The target is a hemerythrin-like metal-binding protein from Cupriavidus. The site is a mostly helical surface with both hydrophobic and charged residues, and the binder is a 121-residue nanobody.

Target sequence: MAAHNPMYWHDGLLIGHSAIDDEHRRFAALIQSLRVAPVERLAQMLEELLQLARAHFLHEDSLMEATAFPPRKCHIGEHAAVLASISGVQARLVRGEVAVARRLAEELEHWFPAHVQHLDSALAHWICKQHAGAKPVVLRRNLEARPAAEPA

Starting nanobody: EVQLVESGGGLVQPGGSLRLSCAASGFHFLFLLDIGWVRRAPGKGEELVAYFSTLERKTDYADSVKGRFTISADISKNTAYLQMNSLRVEDTAVYYCAKLDEDLSGVRIHWGQGTLVTVSS

A model of the two together, with the target as the first chain:
């Protein structure tokens, strides 16, 4: 089966925020489209990508700060580097450097799944630990009749 | 805060080799890395010696150093390098690492503090 596209979404990456999960799906779709878009669409698509990335990263950065996520500094730094790269490619596209825009899309396709699976997955686990006493997600399964480890 | 710190300079005899390093902090080498080495000899202006762009897949060198100097980078270490072989007295200069950042509003260059290379008998 040729089903394992690196951009394919996995339930293990859920962080309990449907808006963030939707943002991830939109980001992945726009990256894939940028690879193949006609030249005349590239400037508009890069602007859309930048706006989406800014909003999405602000959302995640705010969440990491609000929960005091320990590795947030490195995670936020990576977001800033992605934004800077998109902005730099915009400037080059204005000067006619189409190939650089395509290469950015290729690099983002490799970066995005790894970022979500490693960094955002760690954030999701951290947030889950912050909610340990609340259990607002009732079920994937009824496995968690309260674990005995709570009182320590 | 972006910072670049050069190292590896020193005194060397003609024909010798040195490797300069430029360690970056406060940002991540990721996709677009435009970085170069600029030198300033005593009493002279600045000369772009070597340039490297990852997304453009380009390296470029001043004619005065082609075949002798090689620019490279290690993304995992946030570090760029200048390998200098077959050094000559005229290569004596302070060498600066420079990172170019560009957006729609313009270009900004981040400079290191420089490292001195002296080529002398």

Numbering is sequential along each chain and follows no antibody scheme. Target residues are always labelled as such, and all others belong to the nanobody. Nothing here is measured experimentally: structures and binding effects alike are computed predictions. Each trial mutates the template, the best design so far, and is compared with it.

## Trial 1: L32T and L104Y

What follows from L32T in CDR1 and L104Y in CDR3?

Result: The pair is predicted to impair binding. In the template, L32 lies against target S85, G88 and R92, and L104 against target Q90 and A91. The variant cannot be placed reliably, so its contacts offer no explanation.

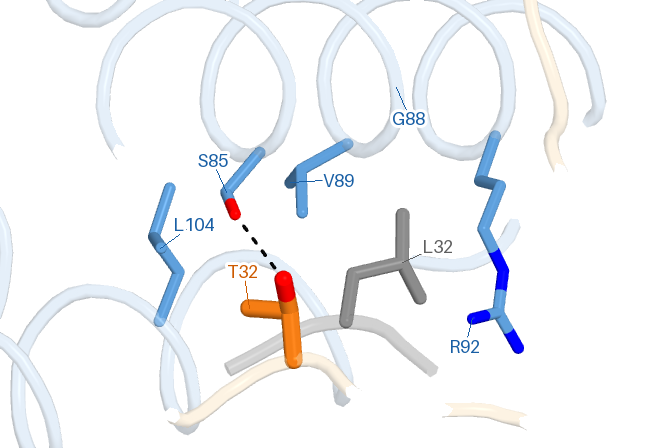
L32T is shown with the old side chain in gray, the new one in orange, and target S85, G88, V89, R92 and L104 in blue. The close-ups each come from a single predicted structure, whose polar contacts are dashed; only those that persist from model to model count as bonds in the text.

## Trial 2: L30I

Does L30I in CDR1 make a difference?

Result: It is predicted to be neutral and is not kept. Isoleucine retains leucine's contact with target A81, reaches target W111 and makes a backbone hydrogen bond to target S85. The added contacts bring no evident advantage.

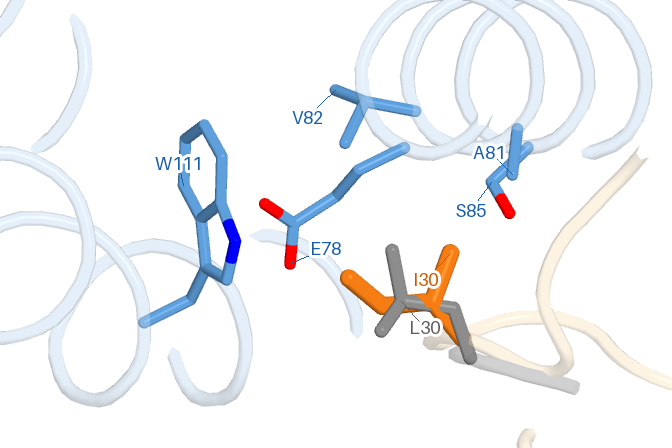
L30I is shown beside target A81, S85 and W111.

## Trial 3: L32F and L55Y

How does the design fare with two aromatic mutations, L32F in CDR1 and L55Y in CDR2?

Result: Computed binding goes up, and both enter the template. F32 keeps target S85 and exchanges target G88 and R92 for target V89, V100, R103 and L104. Position 55 moves the other way: leucine rests on target V100, R103 and L104, whereas tyrosine covers target G88, V89, R92 and V100 and hydrogen-bonds to the backbone of target A84. The rings plausibly fill this surface better, though the trial cannot divide the credit.

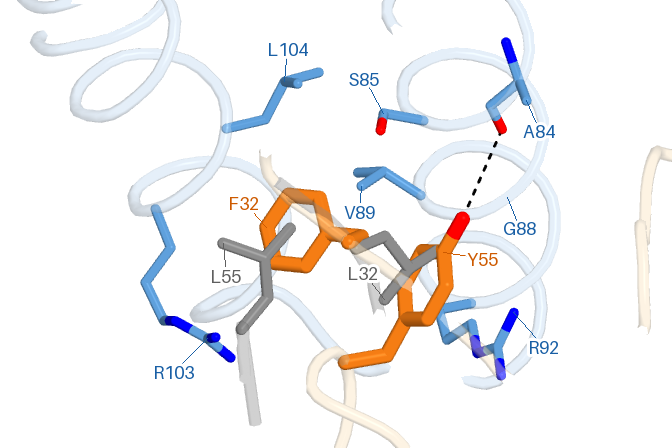
L32F and L55Y appear among target G88, V89, R92, R103 and L104.

## Trial 4: L30G

What happens when L30G removes a CDR1 side chain?

Result: The mutation is predicted to be beneficial and is carried forward. L30 touches target E78 and A81, with a backbone hydrogen bond to target S85. Glycine only grazes the surface, and the backbone of F31 now bonds to target S85. F31 also gains target L104, suggesting that a smaller, more flexible neighbour lets its ring settle in.

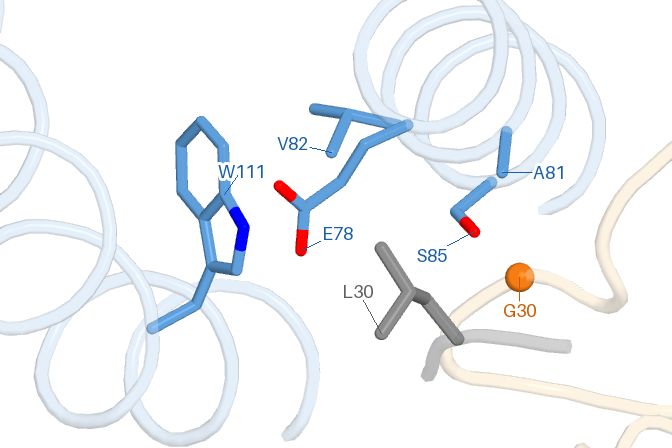
L30G is shown with target E78, A81 and S85.

## Trial 5: Y55L and R57G

What is the effect of Y55L with R57G in CDR2?

Result: The variant is far inferior by the score. It lacks both the ring covering target G88, V89, R92 and V100 and the arginine lying along target R103. No dependable pose emerges, and either loss could be responsible.

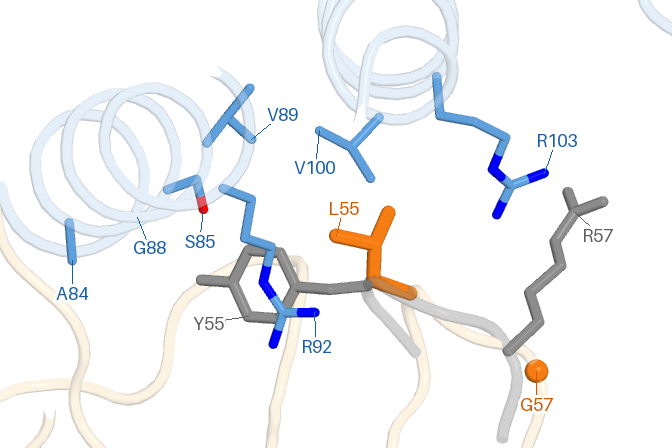
Y55L and R57G are drawn with target G88, V89, R92, V100 and R103.

## Trial 6: Y55E

How does an acidic side chain, Y55E, perform in CDR2?

Result: Computed binding goes down sharply. Glutamate forms a salt bridge with target R92 and touches target R103, but gives up tyrosine's packing on target G88, V89 and V100. The nanobody shifts, breaking the salt bridge from D34 to target R92 and the backbone bond from T54 to target R103. A charge pair seems a poor substitute for the ring's broad surface.

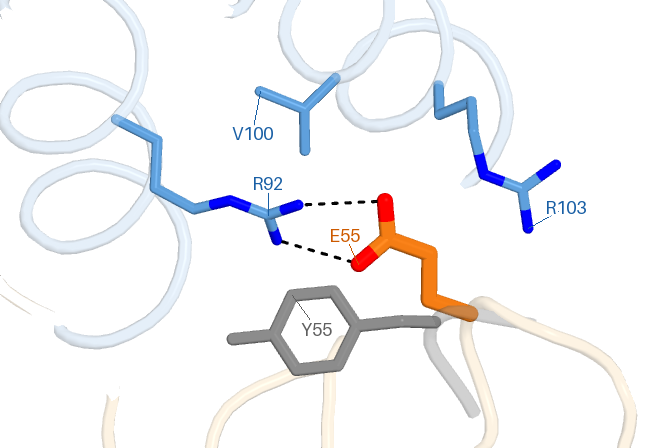
Y55E is shown near target R92, V100 and R103, with the old binder laid onto the new pose.

## Trial 7: G30Q and T54S

What comes of G30Q in CDR1 with T54S in CDR2?

Result: Together they are predicted to be deleterious. Glutamine rests on target A84 and S85, where glycine makes little contact, and serine preserves the backbone bond to target R103. These contacts do not explain the decline. Losing glycine's flexibility or threonine's methyl group might.

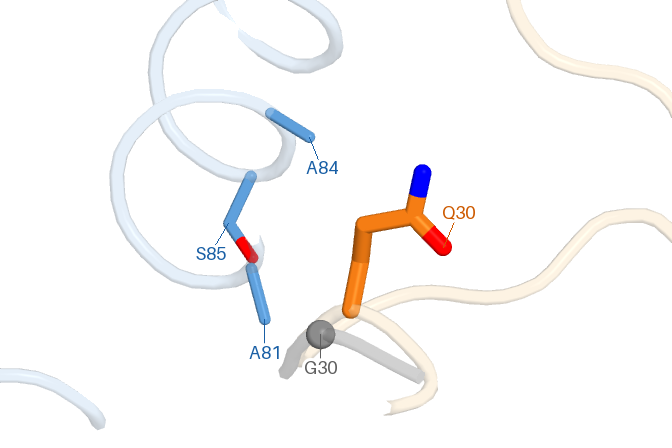
G30Q appears beside target A81, A84 and S85.

## Trial 8: Y55L

What does Y55L do on its own?

Result: It is predicted to impair binding greatly. Leucine touches target R92, V100 and R103 and keeps the backbone bond, but misses target G88 and V89. Nearby, F32 loses target V100. This isolates the value of tyrosine in this template: hydrophobicity alone appears insufficient without its reach and shape.

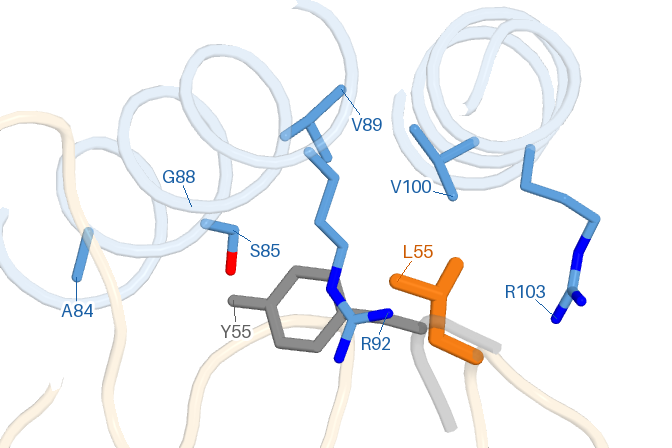
Y55L is shown among target G88, V89, R92, V100 and R103.

## Trial 9: F31M and Y55F

How do F31M in CDR1 and Y55F in CDR2 compare with the template?

Result: They are predicted to be strongly deleterious. F31 normally nests among target V82, S85, L104, E107, L108 and W111, a largely hydrophobic patch. Methionine replaces that ring with a flexible chain, while position 55 loses only its hydroxyl. With two mutations and an uncertain pose, the cause stays open.

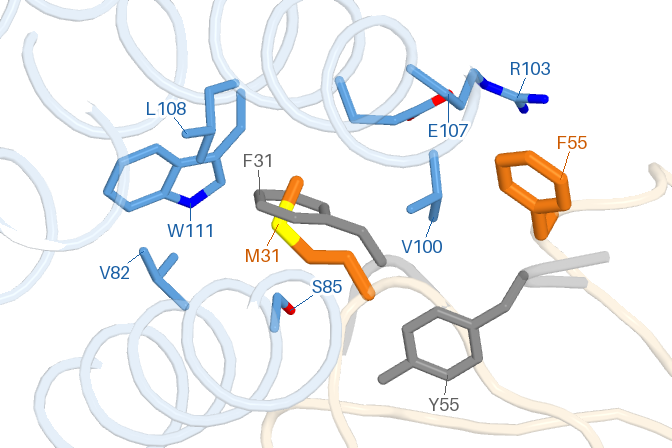
F31M and Y55F are drawn with target V82, V100, R103, L104, L108 and W111.

## Trial 10: H28K and E56D

What follows from H28K in CDR1 and E56D in CDR2?

Result: The variant is superior by the score and becomes the template. Lysine touches target C74 as well as histidine's partner, target G77. Aspartate keeps the salt bridge to target R92 and, though still near target E97, no longer presses against it. Longer reach at 28 or less crowding of negative charges at 56 could account for the gain.

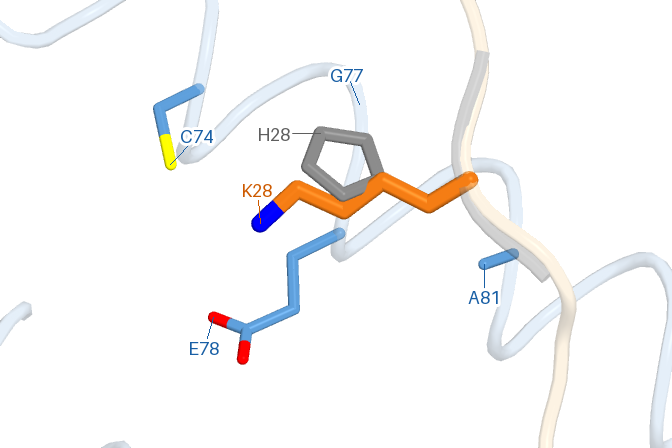
H28K is shown near target C74, G77, E78 and A81.

## Trial 11: F29L and R57K

Do F29L in CDR1 and R57K in CDR2 matter?

Result: Computed binding goes down. Either residue at 29 only brushes target A81. Lysine at 57 loses arginine's packing against target R103 while keeping a like charge beside it. That may be the cost, or F29 may help shape its own loop.

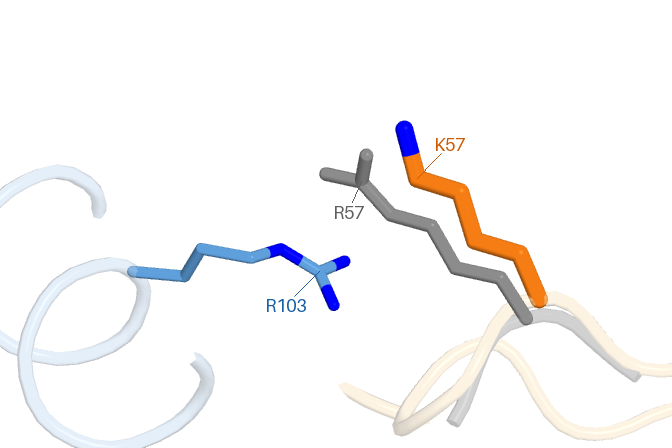
R57K appears beside target R103, with the old binder laid onto the new pose.

## Trial 12: R57E

What does reversing a CDR2 charge with R57E do?

Result: It is predicted to be neutral, so R57 stays. Glutamate turns the like-charge pairing with target R103 into a salt bridge but loses arginine's packing there. The two effects may cancel.

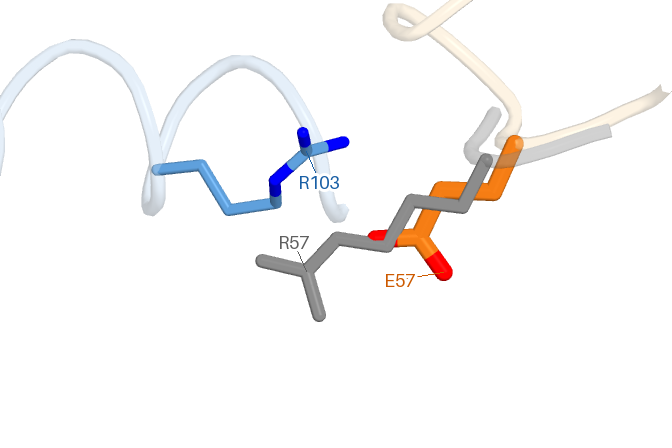
R57E is shown with target R103.

## Trial 13: K28N and Y55L

How does Y55L behave alongside K28N in CDR1?

Result: The pair is far inferior by the score. Asparagine hydrogen-bonds to the backbone of target G77 but loses target C74, and leucine lacks tyrosine's contacts with target G88, V89 and R92. The nanobody repositions, and F32 leaves target V100 and R103. Given trial 8, Y55L is the likelier cause.

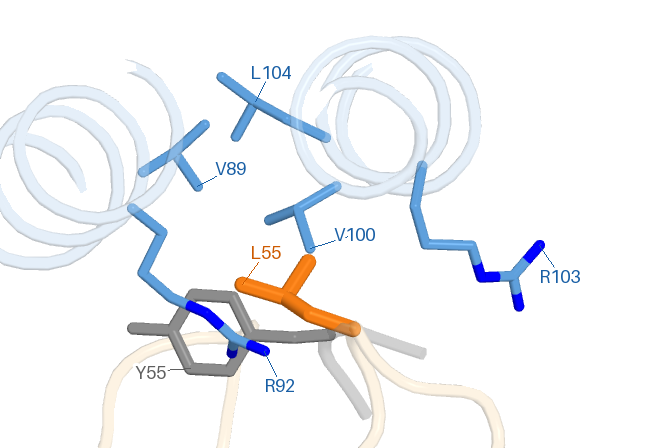
Y55L is drawn with target V89, R92, V100 and R103, the old binder overlaid on the new pose.

## Trial 14: F32Y and D103K

What is the effect of F32Y in CDR1 with D103K in CDR3?

Result: Computed binding goes down steeply. F32 sits against target V89, V100, R103 and L104, while D103 only skims target S87 and A91. A hydroxyl may suit the first, mostly nonpolar setting poorly, or lysine may be repelled by the target's arginines. Without a trustworthy pose, both ideas are conjecture.

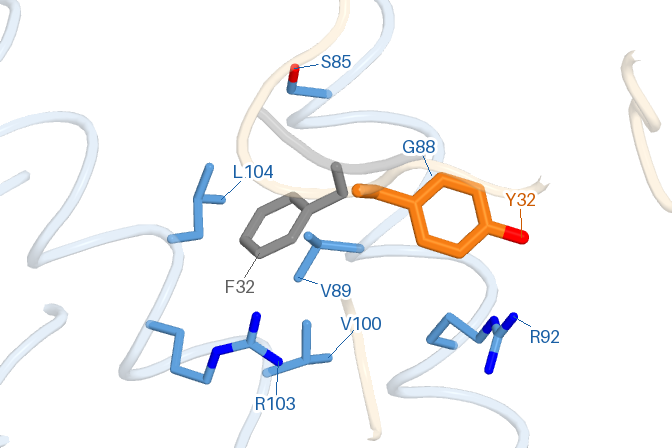
F32Y is shown near target V89, V100, R103 and L104, with the variant laid onto the template's pose.

## Trial 15: Y55L and D56E

What happens when Y55L and D56E restore the starting CDR2?

Result: The pair is predicted to impair binding severely. Glutamate keeps the salt bridge with target R92, but leucine again misses target G88 and V89, and F32 loses target V100. The resemblance to trial 8 suggests that the missing tyrosine is enough to explain it.

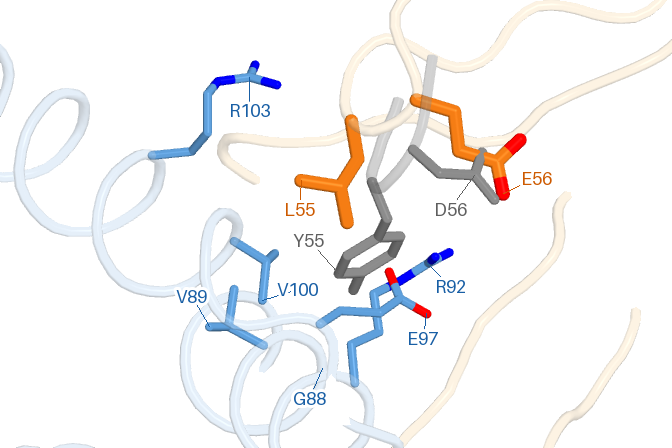
Y55L and D56E appear with target G88, V89, R92, E97 and V100.

## Trial 16: Y51F

Does removing a CDR2 hydroxyl through Y51F have an effect?

Result: Computed binding is essentially unchanged, and the template keeps Y51. Neither side chain makes a consistent contact with the target, which fits the outcome.

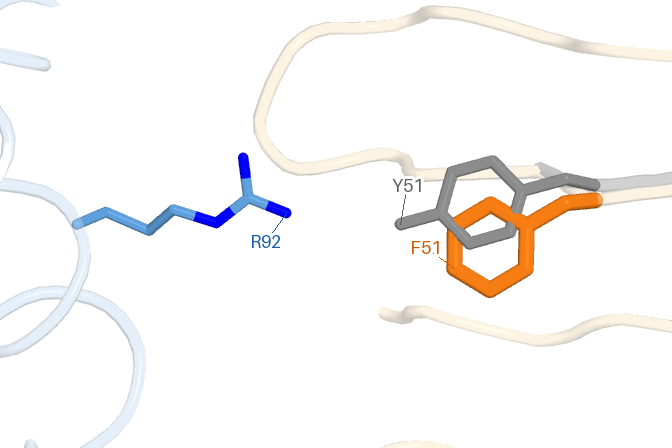
Y51F is shown with target R92.

## Trial 17: F31L and T54Y

How does the design respond to F31L in CDR1 and T54Y in CDR2?

Result: The combination is predicted to be highly deleterious. Leucine keeps most of the partners of F31 but loses target L104, and tyrosine at 54 retains the backbone bond to target R103. An underfilled patch at 31 or excess bulk at 54 is plausible, but the contacts change little for so large a drop.

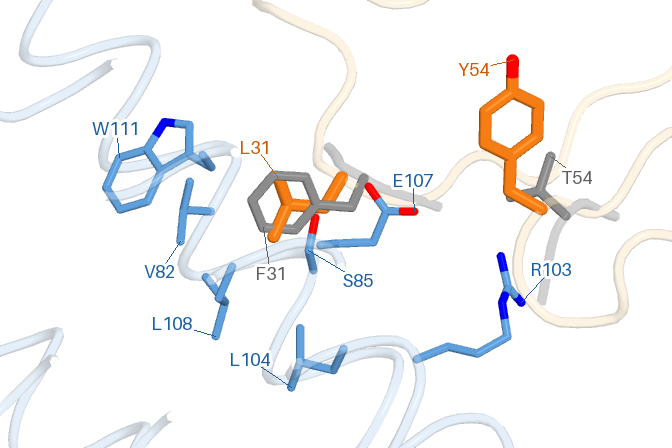
F31L and T54Y are drawn with target V82, R103, L104, L108 and W111.

## The best design

The last template carries H28K, L30G, L32F, L55Y and E56D. It is far superior to the starting design by the score, and its interface is predicted with confidence.

Final nanobody: EVQLVESGGGLVQPGGSLRLSCAASGFKFGFFLDIGWVRRAPGKGEELVAYFSTYDRKTDYADSVKGRFTISADISKNTAYLQMNSLRVEDTAVYYCAKLDEDLSGVRIHWGQGTLVTVSS

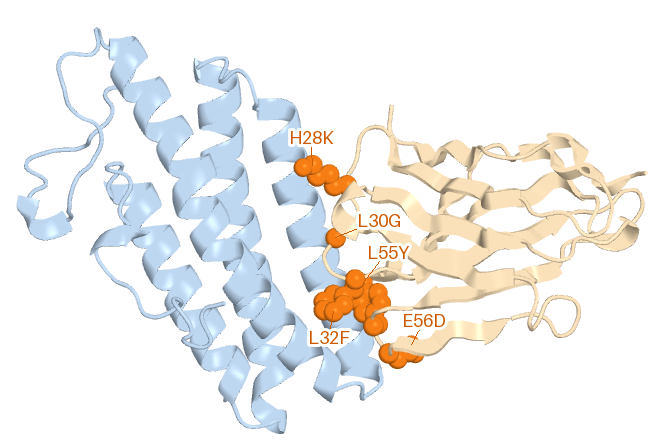
The whole complex shows the target in pale blue, the nanobody in pale orange, and side chains that differ from the start as orange spheres.

## What this target wants

The predictions favor an aromatic core: F31 against target V82, L104, L108 and W111, F32 against target V89, V100 and L104, and Y55 across target G88, V89, R92 and V100. The evidence is firmest for Y55, since 31 and 32 change only in paired mutations.

Around this core, they favor glycine at 30 and, as a pair, lysine at 28 with aspartate at 56. In the model, acidic D34 and D56 meet target R92, which also hydrogen-bonds with S53, and E102 meets target R95. Backbone hydrogen bonds link F31 to target S85, and T54 and Y55 to target R103. Phenylalanine at 51 and glutamate at 57 are tolerated.

Above all, the predictions argue against leucine or glutamate at 55, even when a salt bridge is gained. More tentatively, they discourage replacing the ring at 31 or putting a polar group at 32.